Fitting a nanobody to flavin reductase

A leucine on a loop of the target, flavin reductase from Micromonospora, lies among histidine, tryptophan and isoleucine side chains of the nanobody modeled against it. All structures and outcomes here come from computation, not from an assay.

Target: MSTSNRSSVHDRQGRAVRPHTPMRPLWLCRVCAAPWPCQPARLLLLMEYRRDRVGLSVYLAGQLFEATGDLVRLNPNPAPTPQELFERFLAWTAEARGVV

Starting binder: EVQLVESGGGVVQPGRSLRLSCAASGFTIKDNSMHWVRQAPGKGLEWIGNIREGDIKNYNPSLKSLVTISRDDSTNTLYLQMNSLRAEDTAIYYCARIADGGTGPDDDGQSWGKGTLVTVSS

Structure prediction before any mutation:
């Protein structure tokens, strides 16, 4: 079962189905404008990393690091707290139960 | 009731300039982080820039030389000046109030206008 072809949503002639990726520096989803990772992005990431959940956590920690810089730079008063960023980027990976 | 209404879009020839307006009601723009975001046909959202309290502005580096964001606090209106327009600037342009550090996917703290279409065409 391959995961890459279904997530690769380009079509050759303008059927652009966008993956749910962050619009920096806002870190809103480029498709649905929800805070990234949005629900569709979370589901795709869990599926893509279903056999490498340590790798998912590492990837998201890197994204959290980049998001922290961007969001503090945009609006330092109030800046998001480390707890808010952890809940947004990382905490949900443990709740998915698919981490096994 | 928070409302954001963009205006000033339309068809414009390449190389021309255009100023978009965003009339805000239900809140005071000078106390908020106000953003311009655009979406070209078939593309994802692209951030243009913001203006926040203290007249502090940030711009998308790829657009910085082409755009200027300003506001008029007396009319509660946000502006986007765009210069040297090209076909790739064809997009729906949105103004938005976006709070920092949303708490999750269900609480984003956002208010968006309906957008105004800019078409750059010869």
């Amino acid at each position: 079962m391959s995961t890459s072809n279904r997530s690769s949503v380009h079509d050759r002639q303008g059927r652009a189905v966008r993956p749910h990726t962050p619009m920096r520096p806002l870190w809103l989803c480029r498709v649905c404008a929800a805070p990234w990772p949005c629900q569709p992005a979370r589901l795709l990431l869990l599926m893509e990393y279903r056999r490498d959940r340590v790798g998912l956590s590492v990837y998201l920690a890197g994204q959290l690091f980049e998001a922290t810089g961007d969001l503090v730079r945009l609006n330092p008063n109030p800046a998001p707290t480390p707890q808010e960023l952890f809940e947004r980027f990382l905490a949900w990976t443990a709740e998915a139960r698919g981490v096994v | 009731e928070v409302q954001l209404v963009e205006s000033g879009g339309g068809v414009v020839q390449p190389g021309r300039s255009l100023r978009l307006s965003c009339a805000a009601s239900g809140f005071t723009i000078k106390d908020n982080s106000m953003h311009w975001v655009r979406q070209a046909p078939g593309k994802g959202l692209e951030w243009i820039g913001n203006i926040r309290e203290g007249d502090i502005k940030n711009y998308n580096p790829s657009l910085k030389s082409l755009v200027t964001i300003s506001r008029d606090d007396s009319t509660n209106t946000l502006y986007l000046q765009m210069n040297s327009l090209r076909a790739e600037d064809t997009a729906i342009y949105y103004c938005a109030r976006i709070a920092d550090g949303g708490t999750g996917p269900d609480d984003d703290g956002q208010s968006w206008g309906k957008g105004t279409l800019v078409t750059v065409s010869s």

Numbering runs sequentially along each chain, not by an antibody scheme. The leucine is target Leu26, and its binder partners are His35 in CDR1, Trp47 in the framework and Ile98 in CDR3. Framework residues Val37, Leu45 and Trp47 cover target Met23, while CDR2 meets target Leu74 and Pro76. Each design is built on the best one so far, the incumbent, and compared with it.

When N58Y is modeled, the complex is about as stable as before. In CDR2, Asn58 rests against target Leu74. Tyrosine keeps that contact, lies against target Arg73 and hydrogen-bonds to its backbone, but the additions bring no clear gain and are not kept.

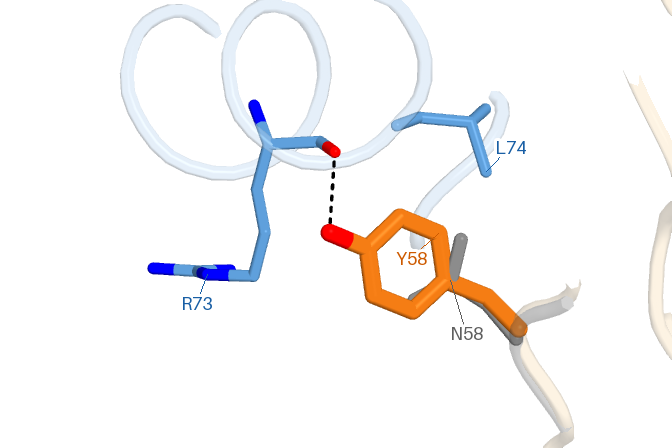
N58Y beside target Arg73 and Leu74, with the old side chain gray, the new one orange and target residues blue. Here and below, any dashes link polar atoms that lie close in one sampled model; the text goes by what most predictions agree on, which may be fewer bonds.

Following R52F/Q110L, the predicted complex is far less stable. Arg52 in CDR2 and Gln110 in CDR3 hydrogen-bond to the target backbone at Leu74 and Ala33, respectively. Their nonpolar replacements still touch target Pro76 and Leu28 but cannot make those bonds, and the binder shifts. Either loss could be responsible.

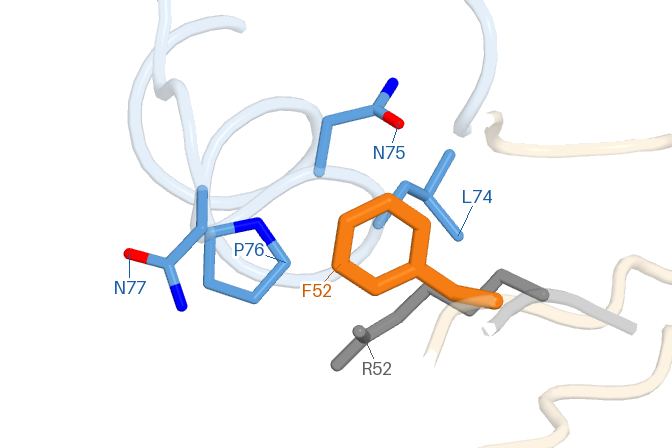
R52F beside target Leu74, Asn75, Pro76 and Asn77.

For P105L, predicted binding goes up. Pro105 in CDR3 lies against target Gln39 and Arg42, whereas leucine finds no consistent partner, so the contacts do not explain the gain. Removing the proline ring may let the loop settle more favorably. This design becomes the incumbent.

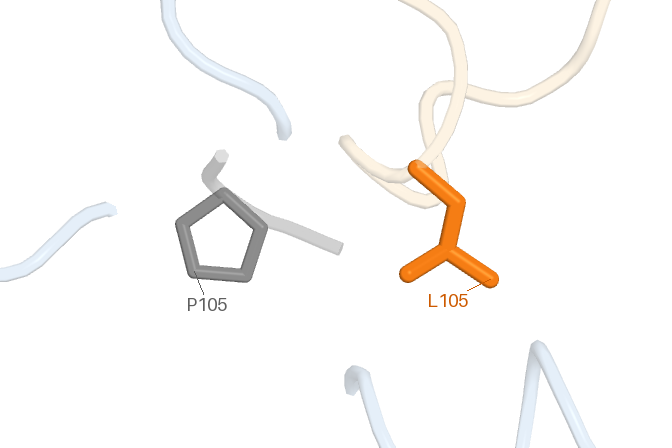
P105L, with the old binder laid onto the new pose and no target residue near enough to draw.

Predicted binding after S33E is far worse than that of the incumbent. Ser33 in CDR1, hydrogen-bonded to target Asn75 at the start, only grazes target Leu74 in the incumbent. With glutamate, the binder cannot be placed reliably. A long, charged side chain probably suits this spot poorly.

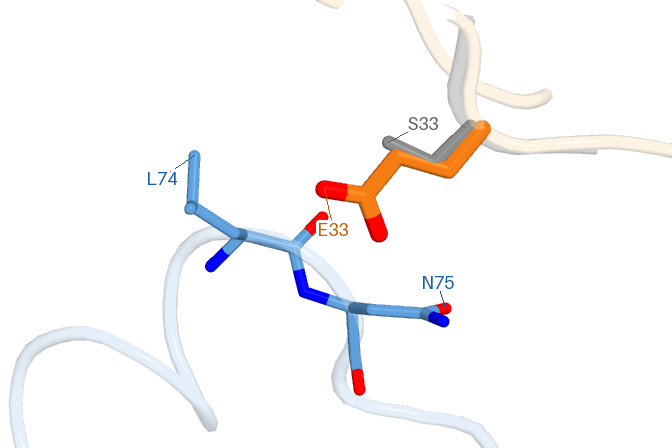
S33E laid onto the earlier design's pose, beside target Leu74 and Asn75.

In silico, D100T should leave affinity about unchanged. Asp100 in CDR3 brushes target Asn75 and Pro78. Threonine instead meets target Leu71, and the backbone of binder Gly102 gains a hydrogen bond to target Glu84. The loop seems to exchange one workable arrangement for another, and Asp100 stays.

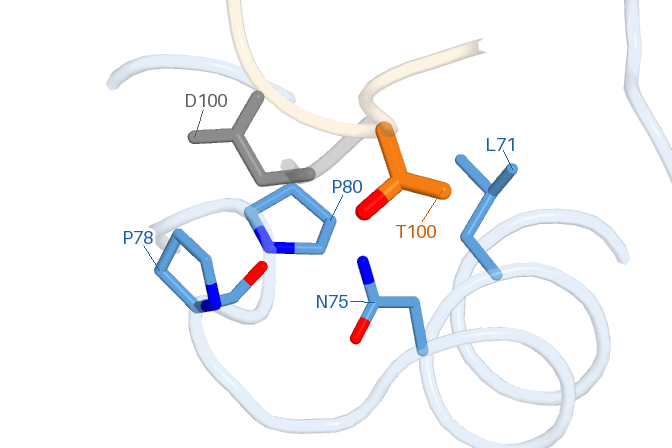
D100T among target Leu71, Asn75, Pro78 and Pro80.

With G102E in place, predicted binding falls. Gly102 in CDR3 lightly touches target Pro35 and Arg88. Glutamate keeps only the faint contact with Arg88 and forms no salt bridge. It may be bringing an uncompensated negative charge too near target Glu84.

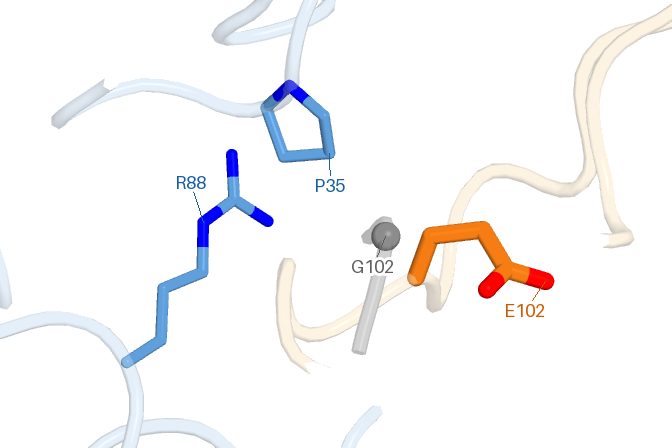
G102E beside target Pro35 and Arg88.

When S33E/T103K is modeled, the complex is strongly destabilized. In the incumbent, Ser33 skims target Leu74 and Thr103 in CDR3 rests on target Glu84, but the variant has no dependable bound arrangement. Since S33E does similar damage alone, this says little about the lysine.

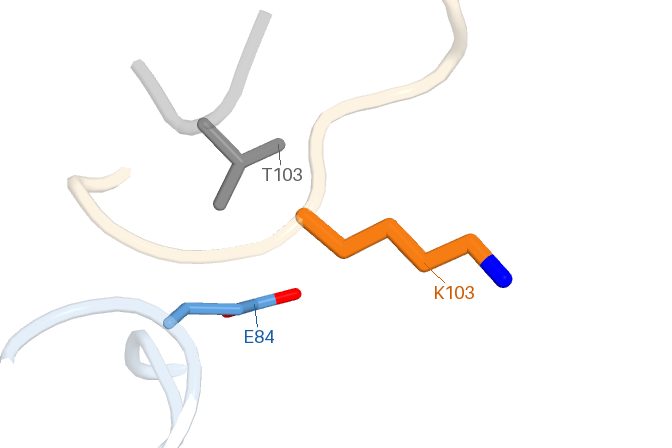
T103K laid onto the earlier design's pose, beside target Glu84.

Following G102A, the computed complex is about equally stable. Alanine trades glycine's light contacts with target Pro35 and Arg88 for packing against target Pro80 and Glu84. Gly102 is retained but appears dispensable, which suggests that glutamate's penalty here comes from its charge or length.

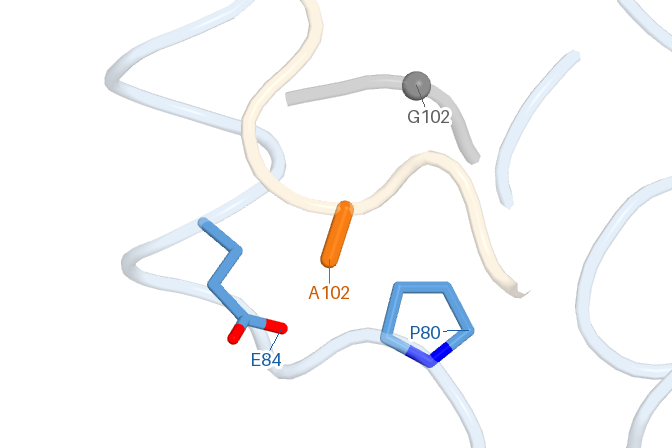
G102A near target Pro80 and Glu84, with the old binder laid onto the new pose.

For H35T, predicted binding goes down sharply. Binder His35 presses against target Leu26, and with threonine no convincing complex emerges. The short, branched side chain probably cannot cover the leucine as the flat histidine ring does.

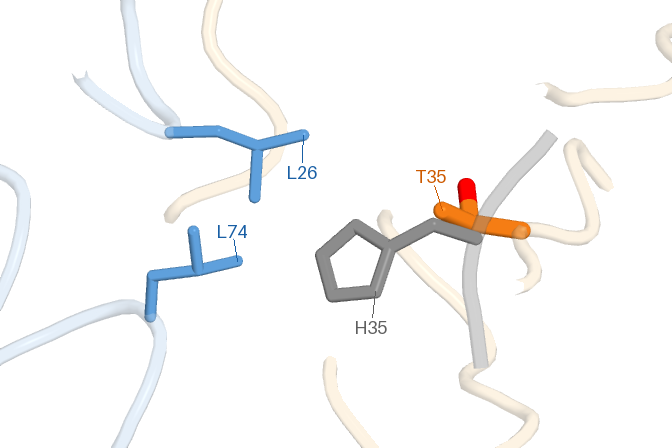
H35T beside target Leu26 and Leu74.

Computed binding after N50R/R52P is much worse than that of the incumbent. In CDR2, Asn50 just reaches target Leu74, while Arg52 bonds to that residue's backbone and leans on target Pro76. The variant's placement is uncertain. Arginine may crowd position 50, and proline may distort the loop, but the two effects cannot be separated.

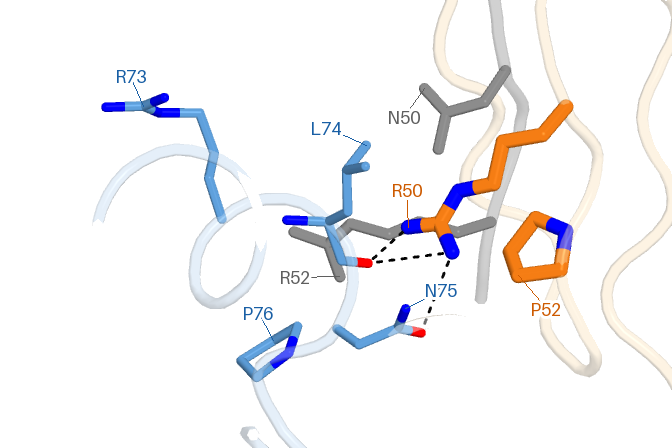
N50R/R52P beside target Arg73, Leu74, Asn75 and Pro76.

In silico, T103D should lower affinity greatly. Binder Thr103 sits against target Glu84, whereas aspartate makes only glancing contact with it and with target Arg88. Because the two side chains are similar in size, repulsion between carboxylates is the likely cause.

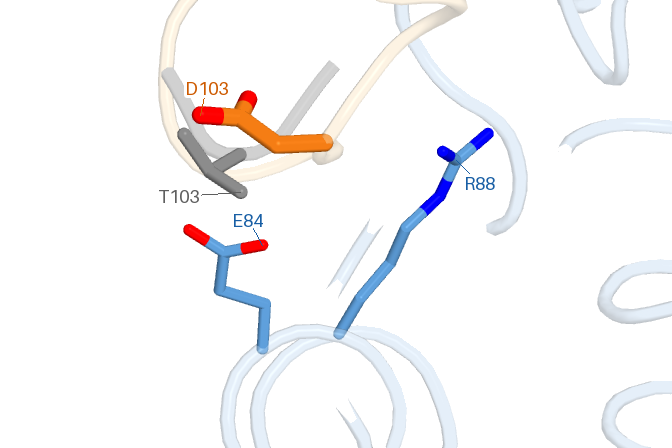
T103D beside target Glu84 and Arg88.

With N50F in place, predicted binding stays level. Phenylalanine packs against target Leu74, which Asn50 hardly reaches, but binder Trp47 loses its own contact with that leucine. Binder Arg52 also moves its hydrogen bond from the backbone of target Leu74 to that of Arg73. Gains and losses appear to cancel, and the incumbent stands.

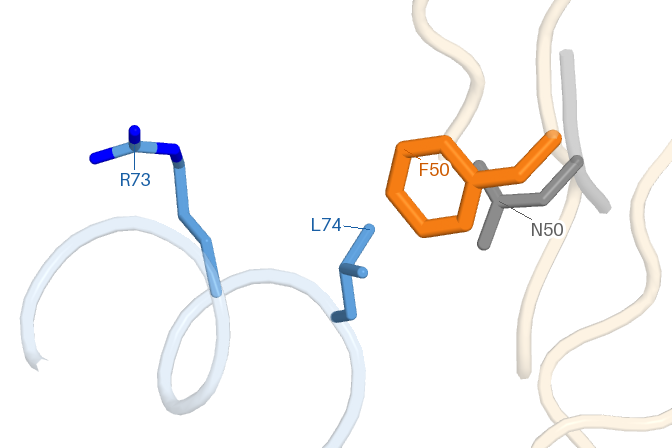
N50F beside target Arg73 and Leu74.

When S33T is modeled, the complex is destabilized. Threonine gives up serine's slight contact with target Leu74, and binder Arg52 loses its hydrogen bond to the same residue. The added methyl group, branching close to the backbone, may disturb the local fit.

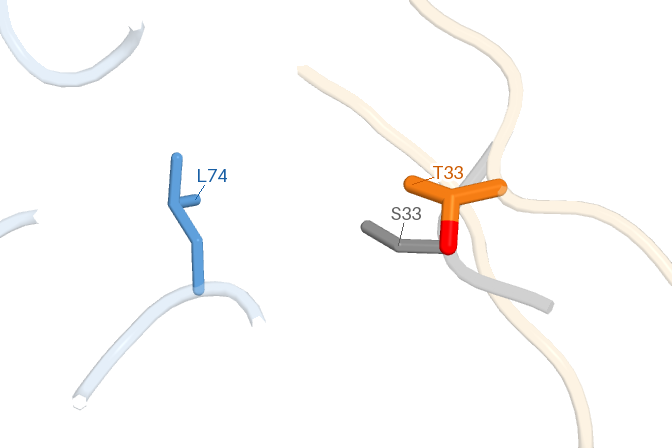
S33T beside target Leu74.

Following S33N/G102E, the predicted complex is much less stable. Where serine and glycine make only marginal contacts, binder Asn33 hydrogen-bonds to target Asn75, and the backbone of binder Glu102 to target Arg88. G102E is already unfavorable alone, but these contacts do not explain why the pair fares worse still.

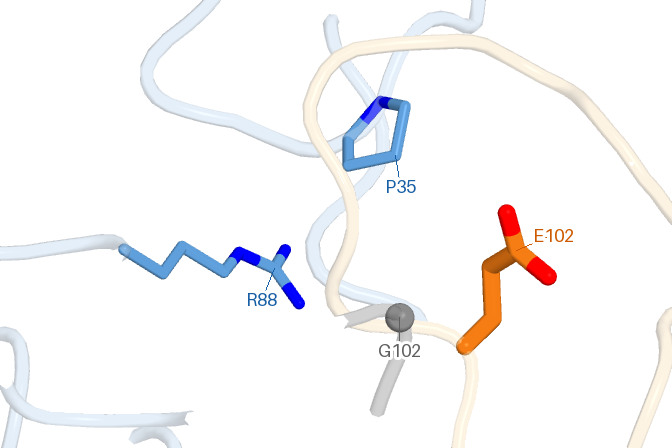
G102E with target Pro35 and Arg88.

For S33N alone, predicted binding stays put. Asparagine goes beyond serine's light touch, hydrogen-bonding to target Asn75 and the backbone of target Leu74. Binder Arg52 loses its bond to that backbone, perhaps offsetting the gain. Ser33 stays, and the preceding loss seems to depend on the glutamate.

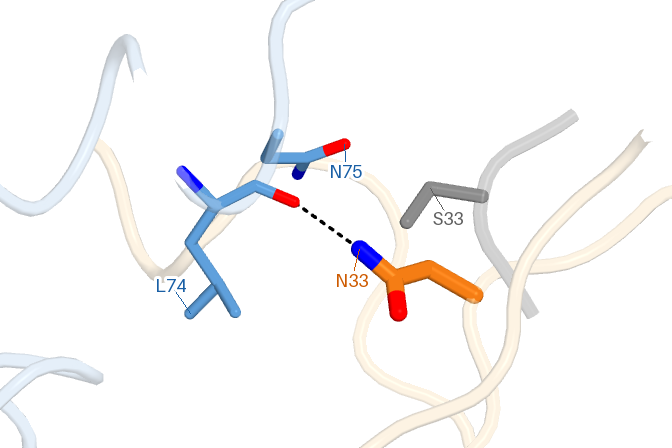
S33N beside target Leu74 and Asn75.

Predicted binding after K57T/T103K is better than that of the incumbent. Position 57 in CDR2 has no lasting target contact with either side chain. At 103, threonine's packing against target Glu84 gives way to lysine's loose contacts with target Pro35, Glu84 and Arg88. Attraction to Glu84 would fit the penalty for aspartate here, but neither replacement is tested alone, so neither can take the credit. Both join P105L in the new incumbent.

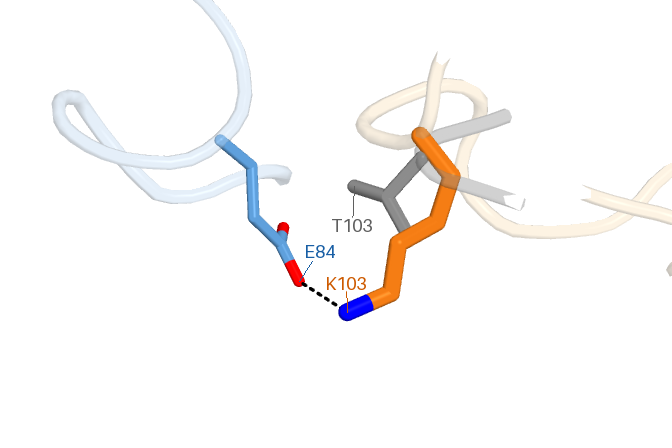
T103K beside target Glu84.

In silico, S33E/L105W should weaken binding severely. In this incumbent, Ser33 brushes target Asn75, and Leu105 now nestles against target Cys38, Gln39 and Arg42. The variant finds no reliable position on the target. S33E could account for that by itself, so tolerance for tryptophan remains unknown.

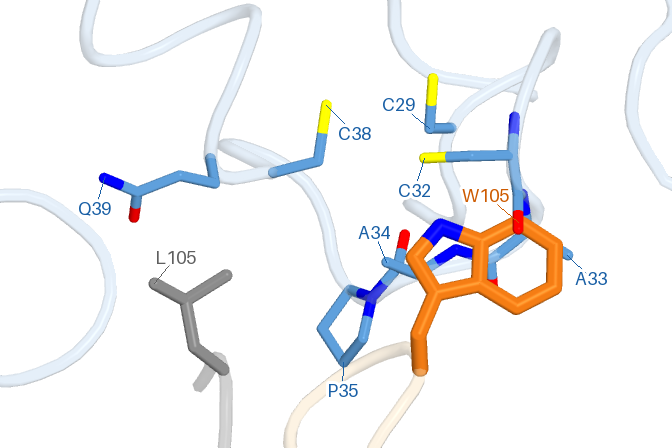
L105W laid onto the earlier design's pose, near target residues including Pro35, Cys38 and Gln39.

With R52E/N58D in place, predicted binding falls steeply. Binder Arg52 and Asn58 lie against target Pro76 and Leu74. In the variant the binder moves, with Glu52 forming salt bridges to target Arg50 and Arg51, and Asp58 to target Arg97. Binder Gln110 also loses its bond to the backbone of target Ala33. The acids appear to draw CDR2 toward other partners at the expense of the original fit.

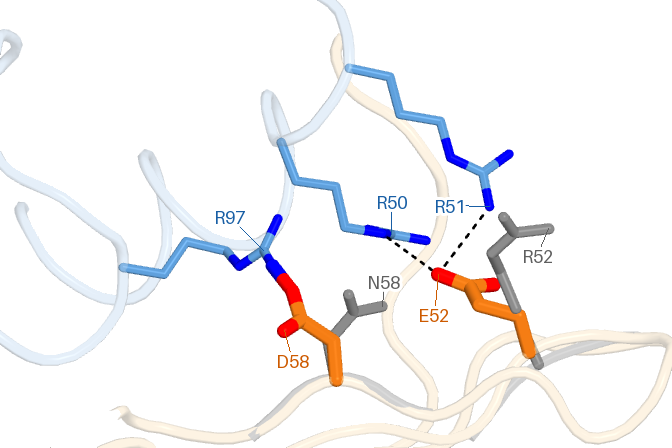
R52E/N58D with target Arg50, Arg51 and Arg97, the old binder laid onto the new pose.

The best design overall is K57T/T103K/P105L. It is predicted to bind far better than the starting binder, and its interface is modeled with confidence.

Final binder: EVQLVESGGGVVQPGRSLRLSCAASGFTIKDNSMHWVRQAPGKGLEWIGNIREGDITNYNPSLKSLVTISRDDSTNTLYLQMNSLRAEDTAIYYCARIADGGKGLDDDGQSWGKGTLVTVSS

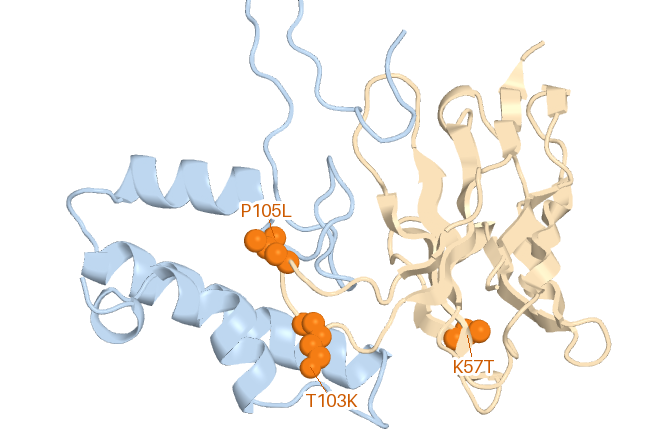
The whole final complex, with the target pale blue, the binder pale orange and the side chains of K57T/T103K/P105L as orange spheres.

The predictions favor a binder that covers the nonpolar target residues Met23, Leu26 and Leu28. Binder His35, Val37, Leu45, Trp47, Ile98 and Gln110 provide that cover, supported by backbone hydrogen bonds from the framework to target Arg18 and Arg30. Of these, only His35 is tested alone, and its ring is strongly preferred to threonine. Binder Arg52 and Gln110 are best kept, although the evidence comes from paired replacements. Aromatic rings at binder positions 50 and 58 are tolerated without benefit.

In CDR3, the predictions favor leucine over proline at 105, glycine or alanine at 102, and lysine at 103 when accompanied by Thr57 in CDR2. At binder position 33 they favor serine or asparagine over threonine. Above all, they argue against new acidic side chains at binder positions 33, 102 and 103, or at 52 and 58 together, even though the target is rich in arginine.